The target is anaerobic ribonucleoside-triphosphate reductase-activating protein from Eubacteriales.

Target sequence: MEQTIRIAGLVKESIVDGPGFRYTLFTQGCPHHCPGCHNPETHDFAGGRLITVDEVTEDFFKNPMLKGITFSGGEPFAQAQVLASLAERIRAKGKDVVVYTGYTFEQLLSGIVPHAQELLAQTDLLIDGRFELEQRDLTLKFRGSANQRILDCPRSLLEGRAVHKSL

Starting minibinder sequence: QSLIDDILELVKNLAEEQREEYRSKRPANEELDSSGIRDYMKDFARRFPEFRNASDEDLERLLSYAVLYYNVGTDMEALERLIERIQ

A model of the two together, with the target as the first chain:
């Protein structure tokens, strides 16, 4: 049967959402409600539109310049199971996966988010932490506030702790 | 190296434009039309005599490396070698 993702939007060629050319998928639905959020329109879990894993996969591979896919938007881990399926297809052909999340790595490991470990297992770079307006720093690459971390996800899973990725 | 500097300045300017588009359009609700970045970058690169006759594949590889170098600051030697091979 067809797997679907509720998305708020797509940016098919981004150079600002992680290393290299990115296909950025903005998920719809976010429980965090961070003050000063850049994407408040993505909070409504009933908003956005549906797209299939097959459609995104086909669309992604039309552009050989892409280094990988980035999941952002609302909260990607709210749809962790279907995004893990998409990420697996992307990685099977040598492309990488970047995920932005309002959860911390420690929260995702704790089991409070259904299927979180399935998506973590398919994540190369995890940018975790809630946006905190009082720590906003517009000079940061790929992050909105200084409390957010850029983590080597496979290494972090192997070691059972957050391992920072130097970029 | 003037040519490398010009390519990296192109990448910087496009990144700033894309950030501005995010602020003004809020990419959540519709696809942002970014399909032209690749074509624009290739057209710009072909204005250099060194790249006038380069294939689309070679230019796409070059530009992918330039964006990656701009993002994370590695592989300048690889970028230089690719530029030399394409010329």
């Amino acid at each position: 049967m067809e797997q679907t993702i509720r998305i708020a939007g797509l940016v098919k060629e981004s150079i600002v959402d992680g290393p290299g050319f990115r296909y950025t998928l903005f998920t719809q639905g976010c429980p965090h409600h961070c003050p000063g959020c850049h994407n408040p329109e993505t909070h409504d879990f009933a908003g956005g539109r549906l797209i299939t894993v097959d459609e995104v996969t086909e669309d992604f591979f039309k552009n050989p310049m892409l280094k990988g896919i980035t999941f952002s938007g609302g909260e990607p881990f709210a749809q962790a199971q279907v995004l893990a399926s998409l990420a697996e297809r992307i990685r099977a052909k040598g492309k990488d996966v970047v995920v932005y999340t309002g959860y911390t790595f420690e929260q995702l490991l704790s089991g409070i988010v259904p299927h979180a470990q399935e998506l973590l297992a398919q994540t190369d770079l995890l940018i975790d932490g809630r946006f905190e307006l009082e720590q906003r720093d517009l000079t940061l690459k790929f992050r909105g506030s200084a409390n957010q971390r850029i983590l080597d996800c496979p290494r972090s899973l192997l070691e059972g702790r957050a391992v920072h990725k130097s970029l | 190296q003037s040519l490398i500097d010009d390519i990296l300045e192109l990448v910087k300017n496009l990144a700033e434009e894309q950030r501005e588009e995010y602020r003004s359009k809020r990419p959540a609700n519709e696809e942002l039309d970014s399909s032209g970045i690749r074509d624009y970058m290739k057209d710009f690169a072909r204005r250099f005599p060194e790249f006038r006759n380069a294939s689309d594949e070679d230019l796409e590889r070059l530009l992918s490396y330039a964006v990656l170098y701009y993002n994370v600051g590695t592989d300048m030697e690889a970028l230089e070698r690719l530029i030399e091979r394409i010329q």

All structures and binding outcomes here are computed predictions, not laboratory measurements.

Problem. How does the binder respond to Y22N in helix 1 together with L68T in helix 3?

Solution. Predicted affinity is far lower, so the starting design stays. Binder Tyr22 lies against target Val11, Val16 and Phe26 and hydrogen-bonds to Ser14 and Asp17, while binder Leu68 meets target Pro19 and Lys67. The mutant cannot be placed reliably. Its shorter side chains may fall short of these partners.

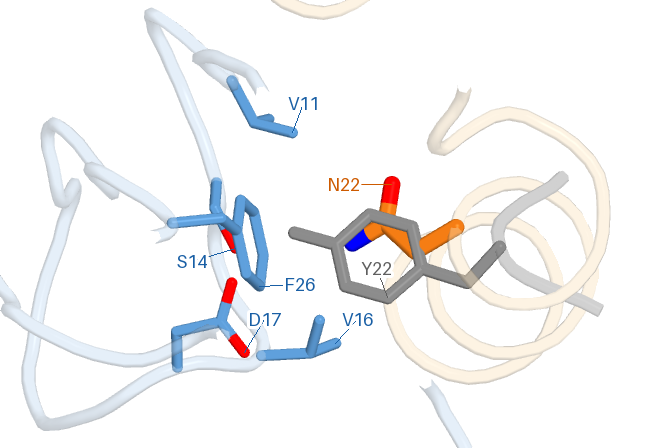
Y22N near target Val16, Asp17 and Phe26, with the old side chain gray, the new one orange and target residues blue. The close-ups each come from a single predicted structure, whose polar contacts are dashed; the discussion ignores those that don't recur across predictions.

Problem. What follows from N29D in the binder's loop and E60Q in helix 3?

Solution. The pair is predicted to impair binding severely and is dropped. Binder Asn29 pairs its backbone with that of target Ala8, and binder Glu60 rests on target Met65. Both mutations change charge while preserving size, but without a dependable model of the mutant complex, the loss remains unexplained.

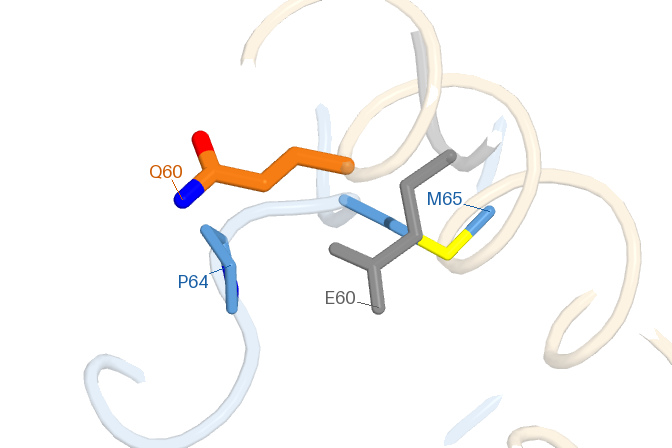
E60Q beside target Pro64 and Met65, with the mutant laid onto the earlier pose.

Problem. How do the loop mutations E30D and S34Y fare?

Solution. They underperform badly in silico, leaving no convincing binding mode. Binder Glu30 only grazes the target, whereas binder Ser34 hydrogen-bonds to the backbone of target Lys12 and Glu13. A bulky tyrosine may not fit so close to that backbone, though its effect is not isolated.

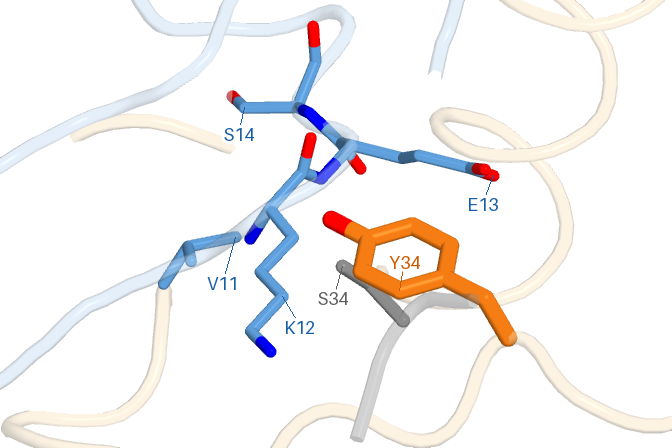
S34Y near target Lys12 and Glu13, with the mutant superimposed on the earlier pose.

Problem. What happens with R19L in helix 1, L32M in the loop and E60L in helix 3?

Solution. This mutant is far inferior by the score and is set aside. Originally, binder Arg19, Leu32 and Glu60 touch target Val16, Val11 and Met65, respectively, and Leu32 shares a backbone hydrogen bond with target Leu10. The mutant's position is too uncertain to show which mutation matters.

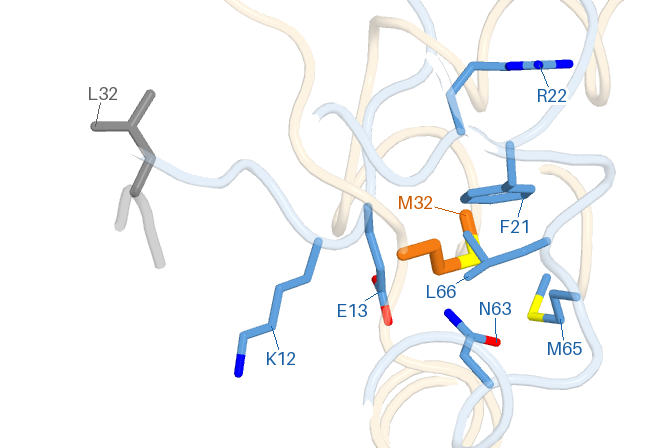
L32M overlaid on the earlier pose, with target residues including Lys12, Glu13 and Phe21.

Problem. What does K25G do, just beyond helix 1?

Solution. It is predicted to improve binding, and the mutant becomes the best design so far. Binder Lys25 has no lasting target contact, and Gly25 merely brushes target His38 and Glu41. Binder Tyr22 also loses its packing against target Val11. These contacts do not explain the gain; perhaps glycine lets the loop turn with less strain.

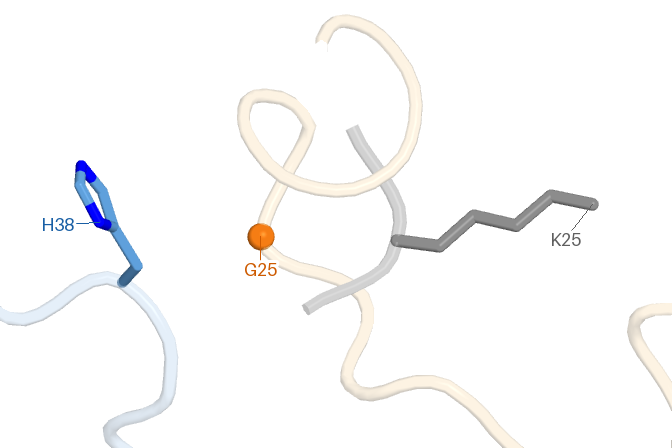
K25G near target His38, with the old binder laid onto the new pose.

Problem. With Gly25 in place, what comes of R19W in helix 1 plus E60D and S64A in helix 3?

Solution. The combination is predicted to be highly damaging and is not kept. Beforehand, binder Arg19 touches target Val16, binder Glu60 touches target Met65, and binder Ser64 skims target Phe21 and Met65. No trustworthy complex emerges afterward. The large tryptophan or the shorter aspartate could be responsible, but the three effects cannot be separated.

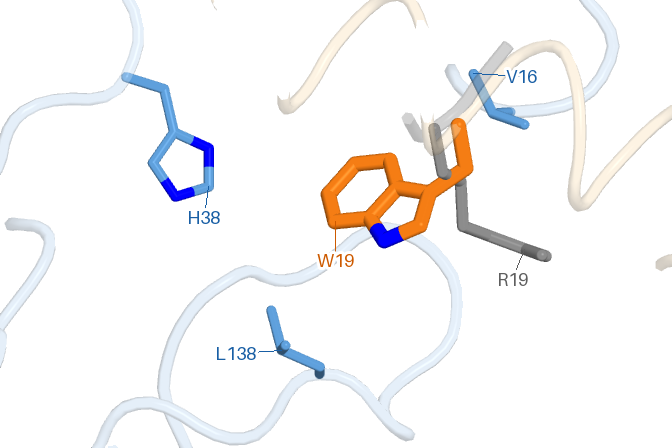
R19W with target Val16, His38 and Leu138.

Problem. How does helix 1 take A15Y and Y22K?

Solution. Predicted affinity is higher, and both mutations join the best design so far. Binder Tyr15 keeps alanine's contact with target Ile15 and extends to Val16. Binder Lys22 gives up tyrosine's packing against target Phe26 but still lies along Val16. It forms a salt bridge with target Asp17 and hydrogen-bonds to Tyr100 and the backbones of Val16 and Phe142. This polar site plausibly suits a long, positively charged side chain, which asparagine does not offer. Binder Arg19 also shifts from target Val16 to Leu138 and Thr139. Neither mutation can be credited alone.

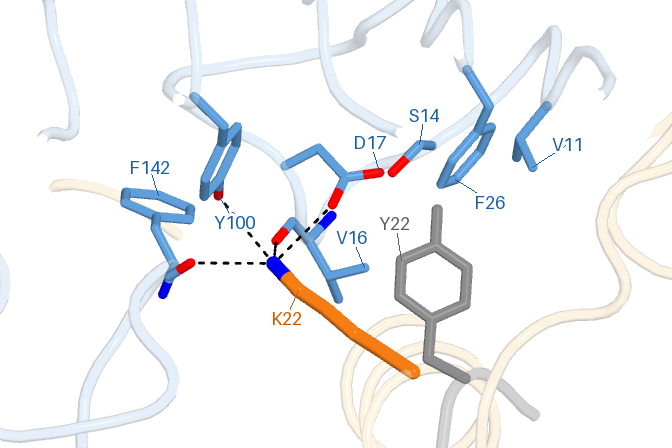
Y22K among target Val16, Asp17, Tyr100 and Phe142.

Problem. What is the effect of L32A in the loop and L68V in helix 3?

Solution. The mutant greatly underperforms the best design so far in silico. Binder position 32 makes only faint contact either way. Binder Leu68 covers target Pro19, Gly20 and Lys67, but valine reaches only Lys67, suggesting that length matters here. Binder Arg19 also loses its hydrogen bonds to the backbone of target Thr139 and Leu140.

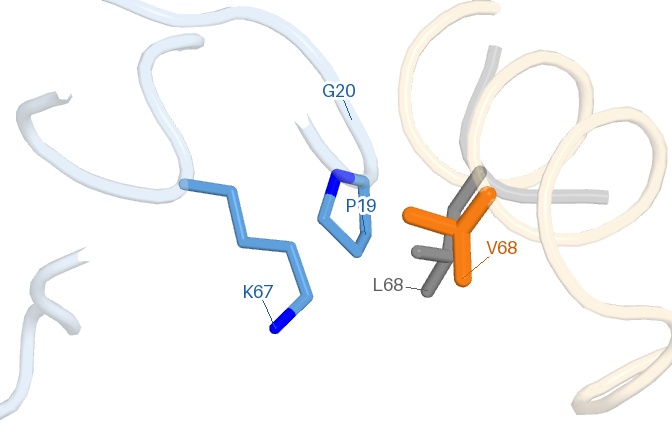
L68V beside target Pro19, Gly20 and Lys67.

Problem. How does the loop mutation N29Q compare?

Solution. It is predicted to be tolerated, with no clear benefit, so Asn29 stays. Both amides sit at the fringe of the interface near target Gly9 and Leu10, where an extra methylene probably matters little.

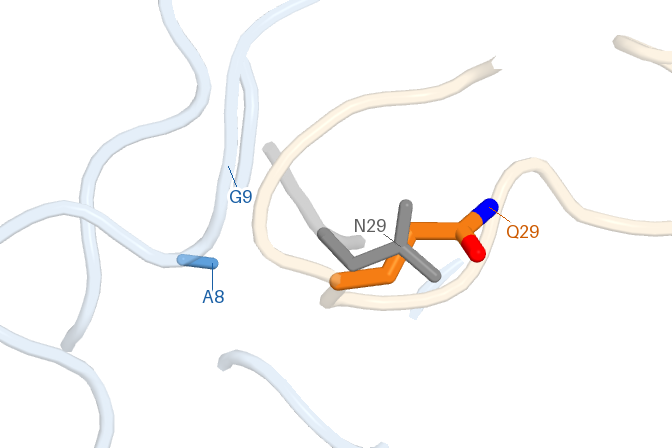
N29Q near target Ala8 and Gly9.

Problem. What results from R26Q in the loop and R38Q in helix 2?

Solution. Predicted affinity is much lower, and both are discarded. Binder Arg26 forms a salt bridge with target Asp17 and leans on Phe26; glutamine does neither. Binder Gln38 keeps the backbone hydrogen bond to target Glu13 but loses arginine's bonds to Lys62 and Asn63. Binder Arg19 again lets go of target Thr139 and Leu140. Removing positive charge beside Asp17 is a plausible cause, though not tested alone.

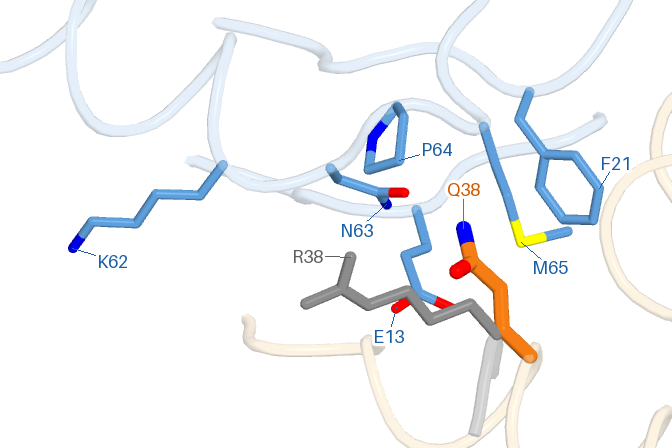
R38Q with target Glu13, Phe21, Asn63 and Met65.

Problem. How does the design fare with R23Q in helix 1, E30Q in the loop and E60L in helix 3?

Solution. It is inferior by the score, and none is retained. Binder Gln23 still touches target Leu138 but lacks arginine's hydrogen bond to its backbone. Binder Gln30 forfeits glutamate's salt bridge with target Arg49, while binder Leu60 preserves the contact with target Met65. The polar losses may outweigh new packing elsewhere against target Ile15 and Phe21.

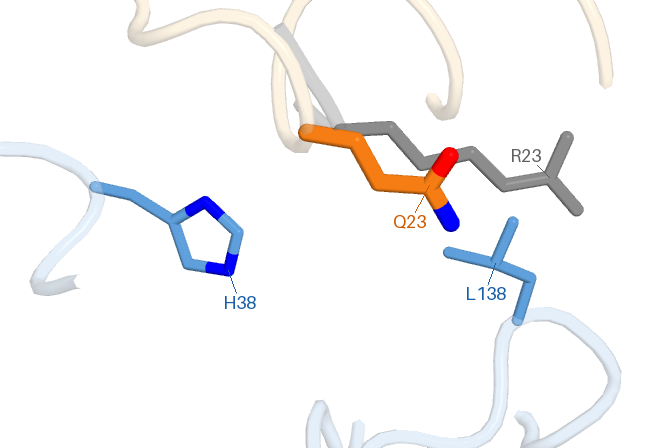
R23Q near target His38 and Leu138.

Problem. What do V11A in helix 1 and V67I in helix 3 bring?

Solution. They are predicted to impair binding sharply and are rejected. Their own contacts offer no explanation: binder position 11 remains marginal, and binder Ile67 meets target Ile15, Gly20 and Phe21 just as valine does. Binder Arg19 loses its hold on target Thr139 and Leu140, so the helices may have shifted.

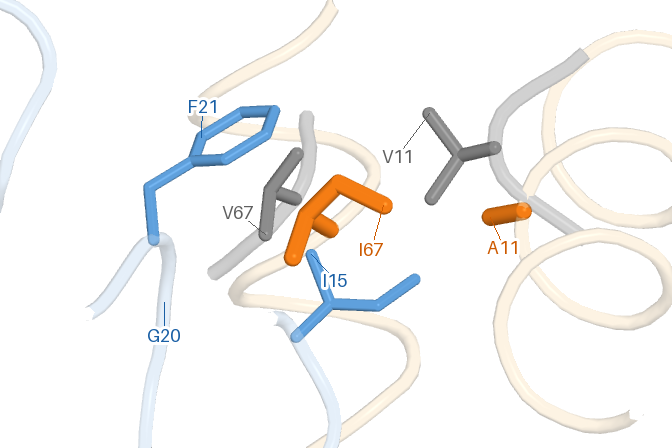
V67I and V11A with target Ile15, Gly20 and Phe21.

Problem. What happens when R38G in helix 2 accompanies N71Q and V72I in helix 3?

Solution. The trio is predicted to be advantageous and enters the best design so far. Binder Gly38 retains only the backbone hydrogen bond to target Glu13, shedding arginine's contacts with Lys62, Asn63 and Met65. Binder Gln71, like asparagine, bonds to the backbone of target Ile15, Gly18 and Gly20. Binder Ile72 keeps target Leu167 but loses Pro19 and Phe142. With contacts lost rather than added, the source of the gain is unclear, although the Arg38 side chain appears dispensable in this setting.

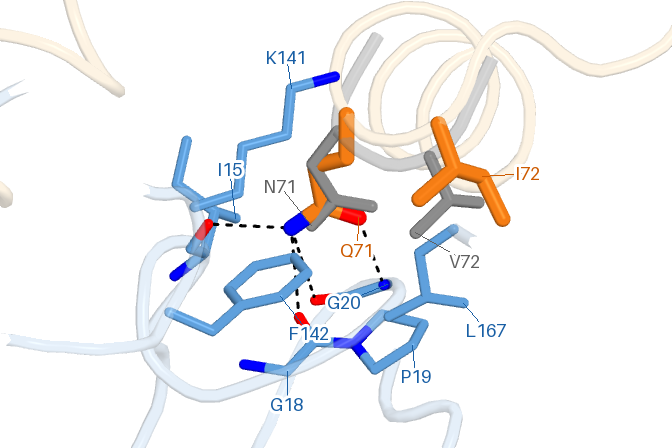
N71Q and V72I among target Ile15, Pro19, Phe142 and Leu167.

Problem. How does L14M in helix 1 affect this design?

Solution. Predicted affinity is lower, so Leu14 stays. The leucine hardly reaches target Ile15, whereas methionine settles against both Ile15 and Phe21. However, binder Ile37 and Met41 lose their contacts with Phe21, and Ile37 loses its backbone bond to target Glu13. Methionine may be displacing helix 2 from a patch it already covers.

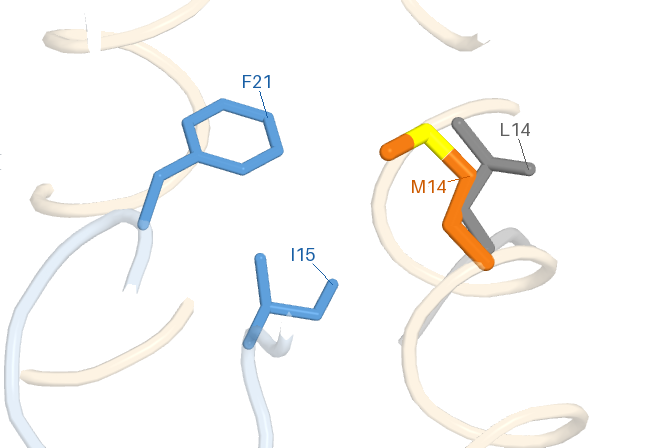
L14M beside target Ile15 and Phe21.

Problem. What follows from R23S in helix 1 and P27M in the loop?

Solution. Predicted affinity is essentially unchanged, and neither is adopted. Serine removes binder Arg23's positive charge from beside target Arg136 but also its packing against Leu138. Binder Met27 keeps proline's contacts with target Ala8 and Phe26, trading Gly9 for Asn39. Gains and losses may cancel.

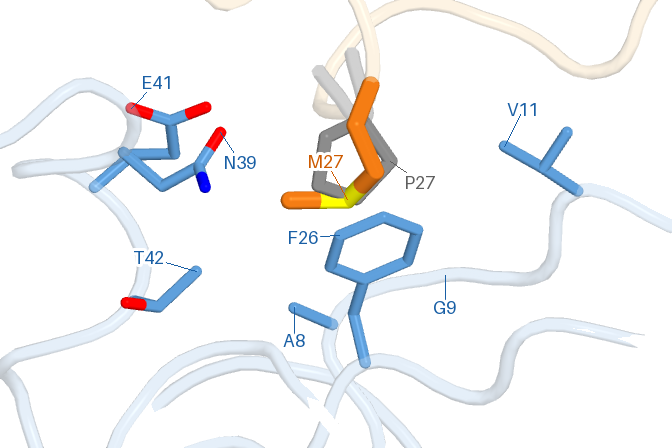
P27M with target Ala8, Gly9, Phe26 and Asn39.

The best design overall carries A15Y, Y22K, K25G, R38G, N71Q and V72I. It far outperforms the starting design in silico, and its interface is modelled with confidence.

Final sequence: QSLIDDILELVKNLYEEQREEKRSGRPANEELDSSGIGDYMKDFARRFPEFRNASDEDLERLLSYAVLYYQIGTDMEALERLIERIQ

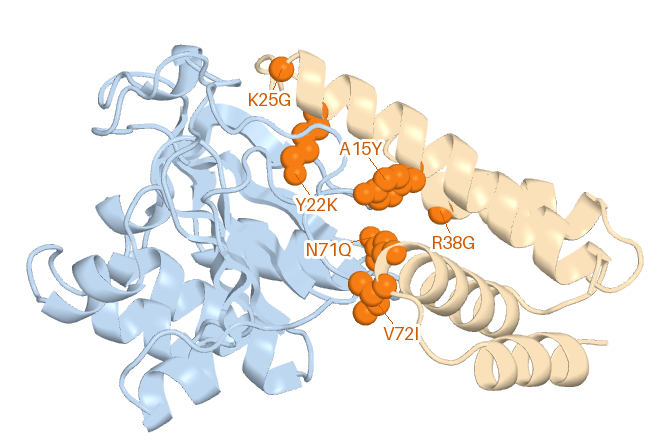
The final complex, with the target pale blue, the binder pale orange and side chains that differ from the start as orange spheres.

The predictions favor a binder that surrounds the target loop from Glu13 to Phe21. Target Asp17 is best served by long, positive side chains, binder Lys22 and Arg26. The loop's exposed backbone takes hydrogen bonds from the amides of binder Gln18 and Gln71, and target Glu13 bonds to the binder's backbone at positions 37 and 38.

Around these polar anchors, the models favor closely fitted hydrophobic groups: binder Tyr15 on target Ile15 and Val16; binder Ile37, Met41 and Val67 on target Phe21; binder Leu68 on target Pro19; and binder Ile72 on target Leu167. Glycine is favored at binder position 25 and acceptable at 38, while position 29 tolerates either amide.

The predictions argue against methionine at binder position 14, which seems to compete for surface already covered. Less certainly, because these mutations come in combinations, they disfavor shortening binder positions 22 or 68, neutralizing position 26, and adding bulk at 34 or 67.